User: The target is the probable glycine cleavage system H protein from Thermoproteota.

Target sequence: MANVRGFNIPEDLHYDVKNHVWAKVLEDGTVKIGLDDVGQTLAKKILFVRIRKPGTKVPKGKALAVLESAKWTGPVPSPLSGEIVAVNEEIKKKPKLINEDPYGDGWIIILKPEKLKEDLKTLVTGEEALKAQEKDILERGIKKE

Starting binder: SEEAFYRFVFRWVDDPLFVSALINHGRRPDAKEAEKEALRRVKAAKTKEEKLKAVLEVMKKYGIGYTDFETEPLQ

Model: All structures and binding outcomes here are computational predictions, and none has been measured.

User: The first candidate changes the binder with F18H, S20V, L22I and L74M. What do the original residues touch?

Model: Phe18 rests on the target's Thr73 and Pro75, and Leu74 on its Trp72, while Ser20 and Leu22 only graze its Arg50 and Thr73. The set is predicted to be strongly deleterious, with no reliable binding pose. A more polar ring at position 18 may weaken packing, but any of the changes could be responsible.

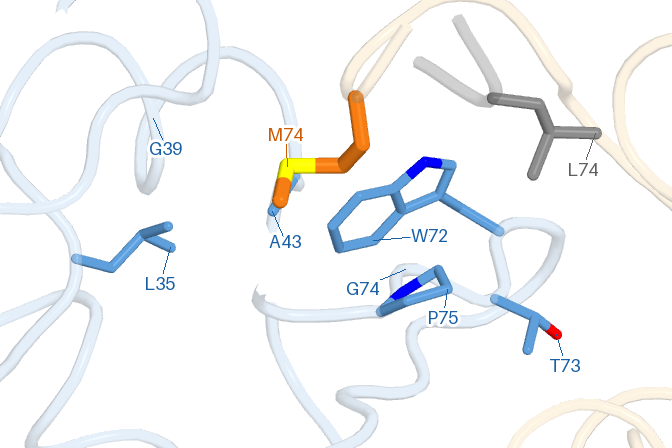
L74M is overlaid on the parent's pose near the target's Ala43 and Trp72, with the old side chain gray, the new one orange and target residues blue. Throughout, dashed lines are the polar contacts of just the one model drawn; some don't hold up in repeat predictions, and the text doesn't count them.

User: What about R11M, F18H, S20N and A21D?

Model: Besides Phe18 and Ser20, these replace Arg11, which brushes the target's Asn19, and Ala21, which sits against its Val66 and Glu68. The predicted effect is severely deleterious, again without a credible pose. Asp21 would bring a negative charge beside Glu68, a plausible cost, though F18H is common to both candidates.

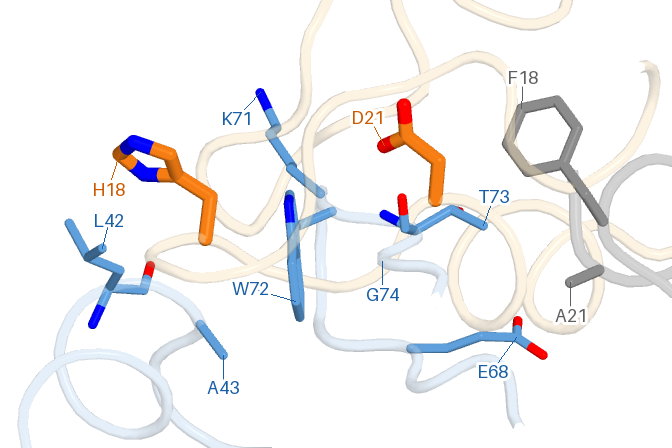
F18H and A21D are overlaid on the parent's pose near the target's Glu68 and Thr73.

User: In the binder's terminal loop, Phe69 skims the target's Lys71 and Thr73, and Pro73 lies on its Trp72. How do F69M and P73Y fare?

Model: They are predicted to be neutral, so the parent sequence stays. Met69 remains peripheral, while Tyr73 packs on the target's Leu42 and has a backbone hydrogen bond to Trp72. The binder's Glu70 loses its salt bridge to Lys44, so gains and losses may cancel.

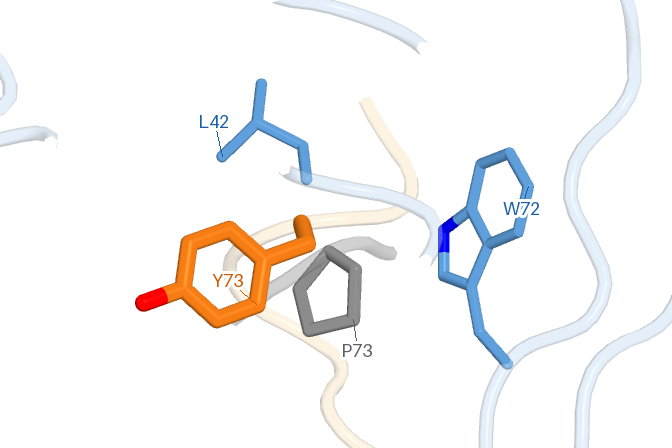
P73Y is shown with the target's Leu42 and Trp72.

User: And L17R, F18M, D68E and E70Q?

Model: Leu17 covers the target's Arg50, Arg52, Ala65 and Val66, next to Phe18 on Pro75. Asp68 grazes the target's Lys71, while Glu70 bonds to that lysine's backbone and pairs with Lys44. This combination is predicted to be highly deleterious, and no dependable pose emerges. Arg17 would put positive charge between target arginines, a likely contributor.

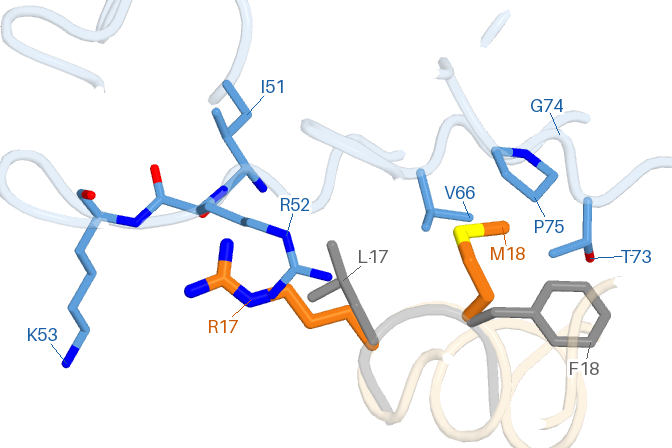
L17R and F18M are overlaid on the parent's pose near the target's Arg52, Val66 and Pro75.

User: Ala21 is against the target's Val66 and Glu68, and Asp68 is at the edge of its Lys71. What happens with A21I and D68Y?

Model: The pair is predicted to be deleterious, and the pose becomes uncertain. Branched isoleucine may not fit where alanine does, although Tyr68 could also be at fault.

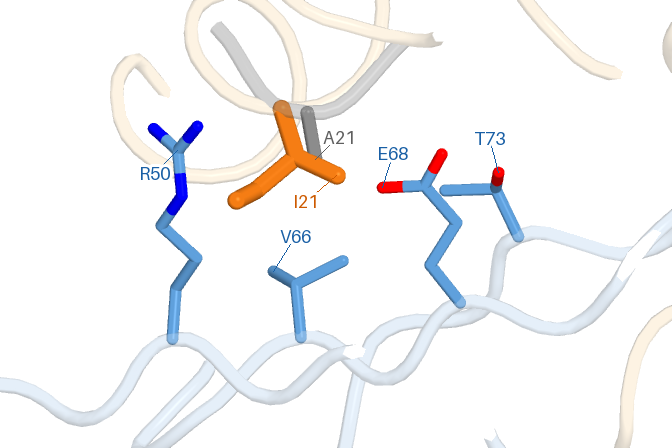
A21I is shown with the target's Arg50, Val66 and Glu68.

User: Next come L17F, on the target's patch from Arg50 to Val66, and E72P, where Glu72 has no lasting contact.

Model: These are predicted to be beneficial, and the candidate becomes the parent sequence. Phe17 keeps leucine's partners and adds the target's Ile51, while Pro72 brushes its Trp72. The binder's His25 and Gly26 gain hydrogen bonds to Glu68, though Phe18 leaves Thr73. The broad ring may cover the patch better and proline may stiffen the loop, but their effects cannot be separated.

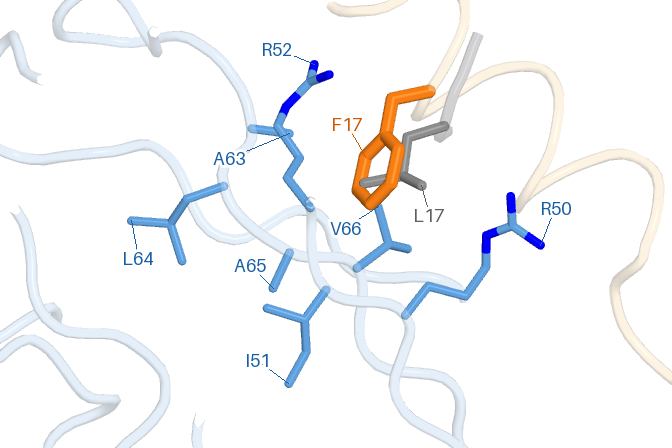
L17F is shown with the target's Arg50, Ile51, Arg52, Ala65 and Val66.

User: With Phe17 on that patch and Leu22 just reaching the target's Thr73, what do F17Y and L22F do?

Model: The prediction is neutral, and neither is kept. Tyr17 hydrogen-bonds to the target's backbone from Arg50 to Arg52, Phe22 packs on Thr73, and the binder's Glu35 pairs with Arg50. However, the binder's Asp15 loses its salt bridge to Arg52 and His25 its bond to Glu68, which may offset the gains.

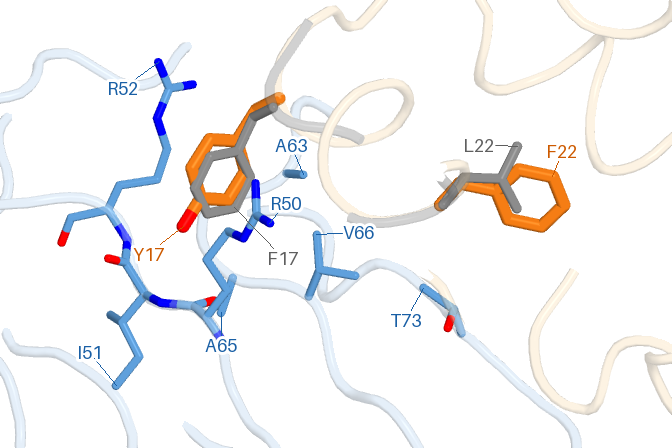
F17Y and L22F are shown with the target's Arg50, Ile51, Arg52 and Thr73.

User: How about L22K, H25A, P73V and L74W?

Model: Leu22 is marginal, but His25 hydrogen-bonds to the target's Glu68, Thr73 and Ala70 backbone, and packs on Lys71 and Trp72. Pro73 and Leu74 both lie on the target's Leu42 and Trp72. The candidate is predicted to be deleterious. Lys22 stays marginal, Val73 leaves Trp72, and Trp74 spreads onto Asn19 and Ala43. Ala25 merely packs on Thr73, so losing the histidine's network is the likeliest cost.

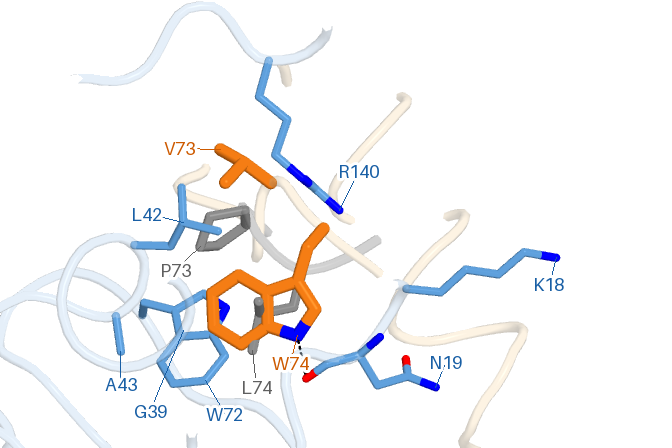
L74W and P73V are shown with the target's Asn19, Leu42, Ala43 and Trp72.

User: Ala21 touches the target's Val66, and Arg27 lies on its Phe48. What follows from A21L and R27G?

Model: A strongly deleterious effect is predicted, with no trustworthy pose. Aspartate, isoleucine and leucine at position 21 have each accompanied a lost pose, suggesting little room there. Glycine also removes the side chain that covers Phe48.

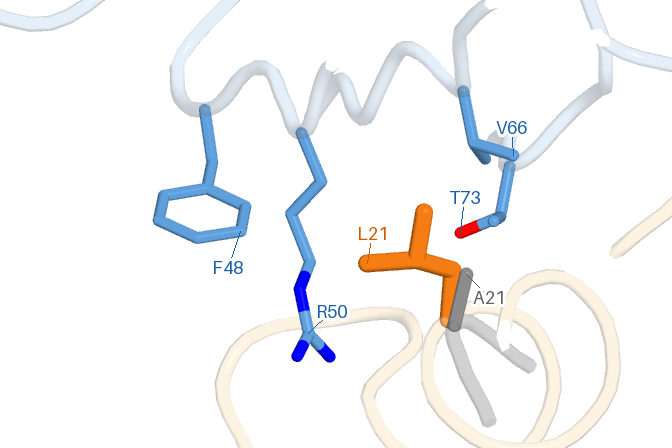
A21L is shown with the target's Arg50, Val66 and Thr73.

User: What of R11K and F18Y, where Arg11 grazes the target's Asn19 and Phe18 rests on its Pro75?

Model: Together they are predicted to be beneficial, and both enter the parent sequence. Tyr18 preserves the ring-on-proline packing, Lys11 has no steady partner, and His25 loses its bond to the target's Glu68. These contacts do not explain the gain.

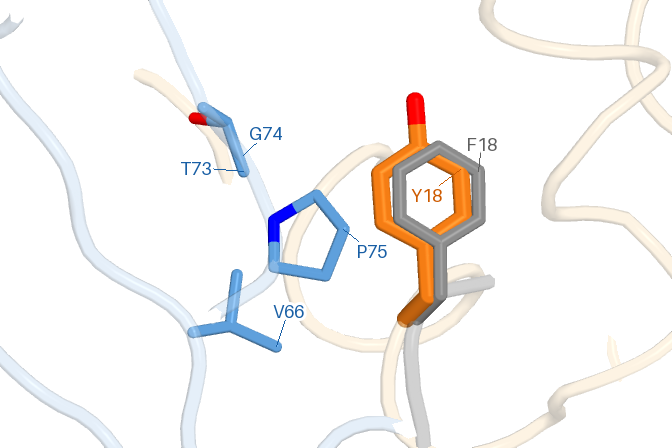
F18Y is shown with the target's Thr73, Gly74 and Pro75.

User: Now consider D30H, E70N, L74F and Q75R.

Model: Asp30 has no stable contact, and Glu70 engages the target's Lys44 and Lys71. Leu74 packs on its His20, Leu42 and Trp72, while Gln75 skims Lys18, Asn19 and Arg140. The set is predicted to be beneficial and is carried forward. Phe74 fits against Gly39, Leu42, Ala43 and Trp72, and Arg75 forms a salt bridge with Asp136, despite nearby Arg140. Asn70 keeps the backbone bond to Lys71 but not the salt bridge, and His30 stays uninvolved. The new packing and charge pair probably outweigh that loss.

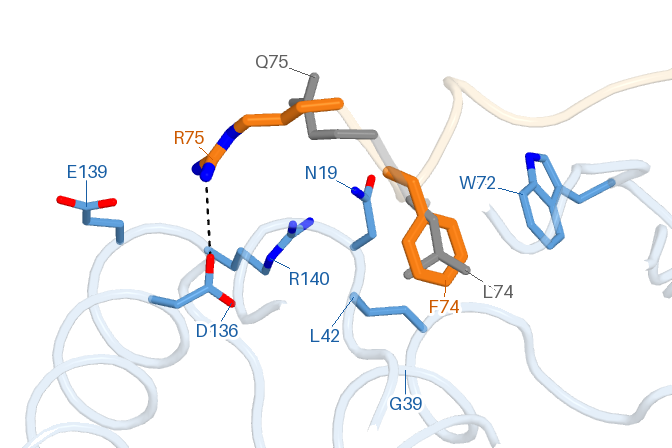
L74F and Q75R are shown with the target's Leu42, Trp72, Asp136 and Arg140.

User: Ser20 now hydrogen-bonds to the target's Arg50, and Arg27 still covers its Phe48. How do S20Q and R27L compare?

Model: They are predicted to be markedly deleterious, leaving no convincing pose. Glutamine may be too long to reproduce serine's bond, and leucine may lack arginine's reach toward Phe48.

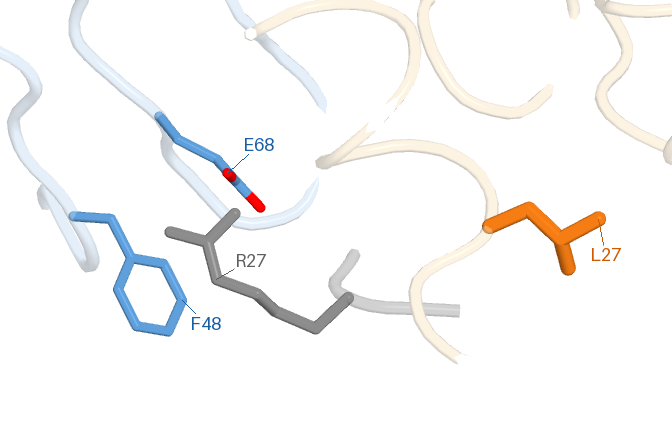
R27L is overlaid on the parent's pose near the target's Phe48 and Glu68.

User: And Y18F, H25R, R27Y and P73R?

Model: Tyr18 sits on the target's Pro75, His25 against its stretch from Glu68 to Thr73, Arg27 on Phe48, and Pro73 on Leu42 and Trp72. The predicted outcome is strongly deleterious. Phe18 keeps Pro75, but Arg25 offers hydrogen bonds without histidine's packing, Tyr27 leaves Phe48, and Arg73 hardly reaches its neighbours. The binder's Ser20 and Gly26 also lose their bonds to the target. The damage probably comes from several places.

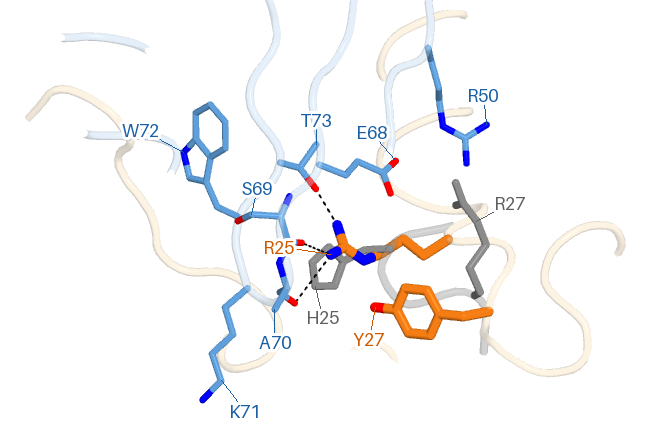
H25R and R27Y are shown with the target's Ser69, Ala70 and Thr73.

User: Asp15 pairs with the target's Arg52 and bonds to its Ala63 backbone, while Arg75 pairs with its Asp136. What about D15E and R75A?

Model: This candidate is predicted to be deleterious. The longer Glu15 switches to the target's Lys62, Ala75 only packs on Lys18, and the binder's Phe74 slips off Ala43. The new charge pair apparently does not make up for the lost interactions.

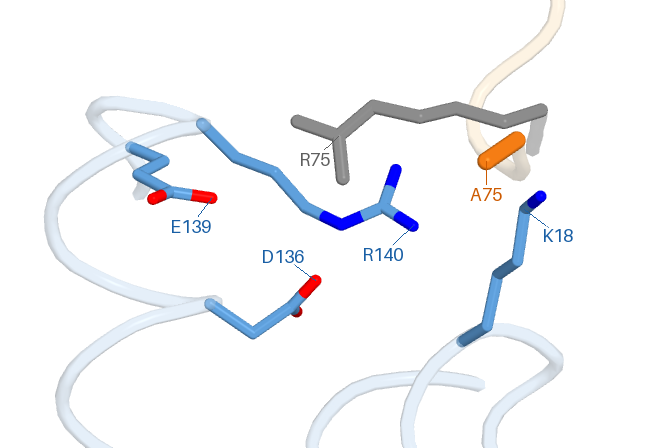
R75A is shown with the target's Lys18, Asp136 and Arg140.

User: Trp12 spans the target's Lys62, Ala63, Pro75 and Pro77, and Asn70 holds its Lys71. What do W12Y and N70E give?

Model: A deleterious result is predicted. Glu70 restores the salt bridge to the target's Lys44, but Tyr12 retains only Pro75. The binder's Phe69 also leaves Lys71, and Phe74 trades Ala43 for His20. The smaller ring at position 12 is the likelier cause.

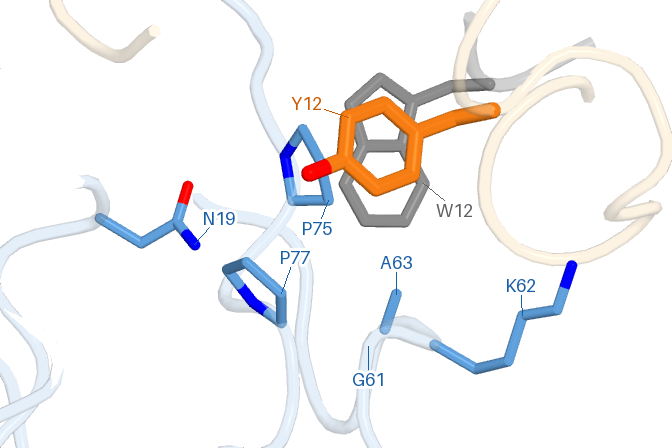
W12Y is shown with the target's Lys62, Ala63, Pro75 and Pro77.

User: Neither Pro29, in a loop, nor Val55, in the fourth helix, steadily touches the target. How do P29K and V55L fare?

Model: They are predicted to be beneficial and join the parent sequence. Neither new residue contacts the target, though the binder's Leu22 now packs on Thr73. An adjustment of the binder's own fold is possible, but the contacts give no clear explanation.

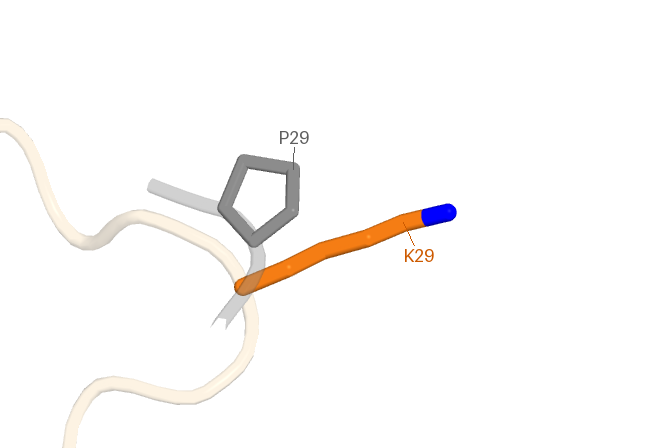
P29K is shown with no target residue close enough to draw.

User: What about D15N, F17W, F69E and P73L?

Model: Asp15 pairs with the target's Arg52, and Phe17 fills the neighbouring patch. Phe69 lies on the target's Lys71 and Trp72, and Pro73 on its Leu42 and Trp72. The changes are predicted to be severely deleterious, with no reliable pose. Asparagine removes a charge pair, tryptophan may overfill the patch, and glutamate replaces a packing ring, but none is isolated.

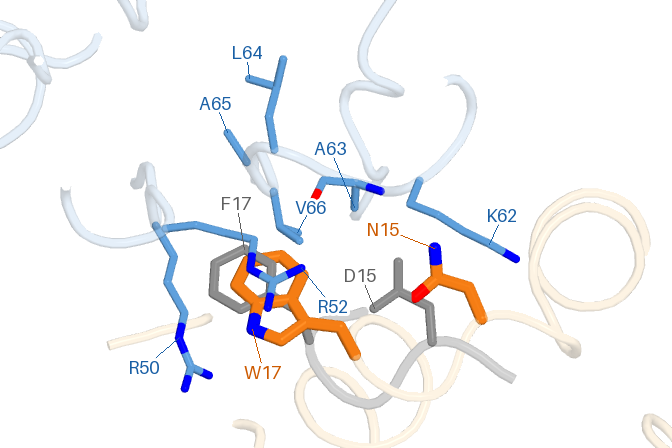
F17W and D15N are shown with the target's Arg50, Arg52, Ala63 and Val66.

User: Which design is best overall, and what does this target want?

Model: The best is the parent sequence reached with P29K and V55L, which also carries R11K, L17F, F18Y, D30H, E70N, E72P, L74F and Q75R. It has a confidently modelled interface and is predicted to bind far better than the start.

Final sequence: SEEAFYRFVFKWVDDPFYVSALINHGRRKHAKEAEKEALRRVKAAKTKEEKLKALLEVMKKYGIGYTDFNTPPFR

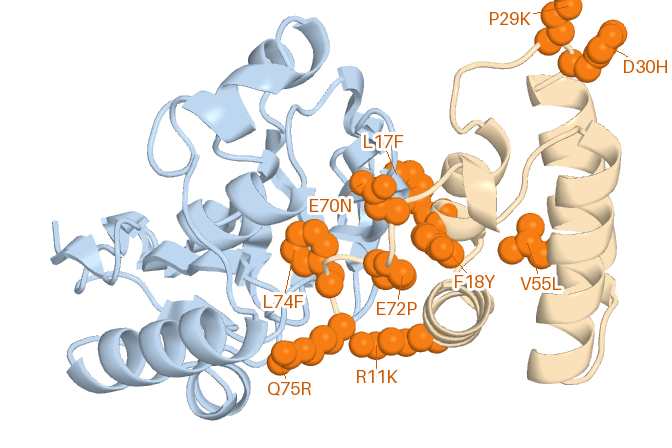
The final complex shows the target in pale blue and the binder in pale orange, with side chains that differ from the start as orange spheres.

The predictions favor aromatic rings on the binder's helices: Trp12 across the target's Ala63, Pro75 and Pro77, Tyr18 on Pro75, and phenylalanine, or perhaps tyrosine, at 17 between Arg50, Arg52 and Val66. They favor small residues at 20 and 21, His25 bonding to the target's Ala70 and Thr73, and Arg27 over its Phe48.

In the binder's tail, they favor Phe69, Pro72, Pro73 and Phe74 around the target's Trp72, with position 70 bonding backbone to backbone with Lys71. The preferred salt bridges join the binder's Asp15 to Arg52 and its Arg75 to Asp136, while the one to Lys44 appears dispensable.

Since every candidate combines changes, the cautions are inferences. The predictions disfavor enlarging position 21, shrinking Trp12, placing positive charge at 17, putting histidine or methionine at 18, and replacing Asp15, Ser20, His25 or Arg27.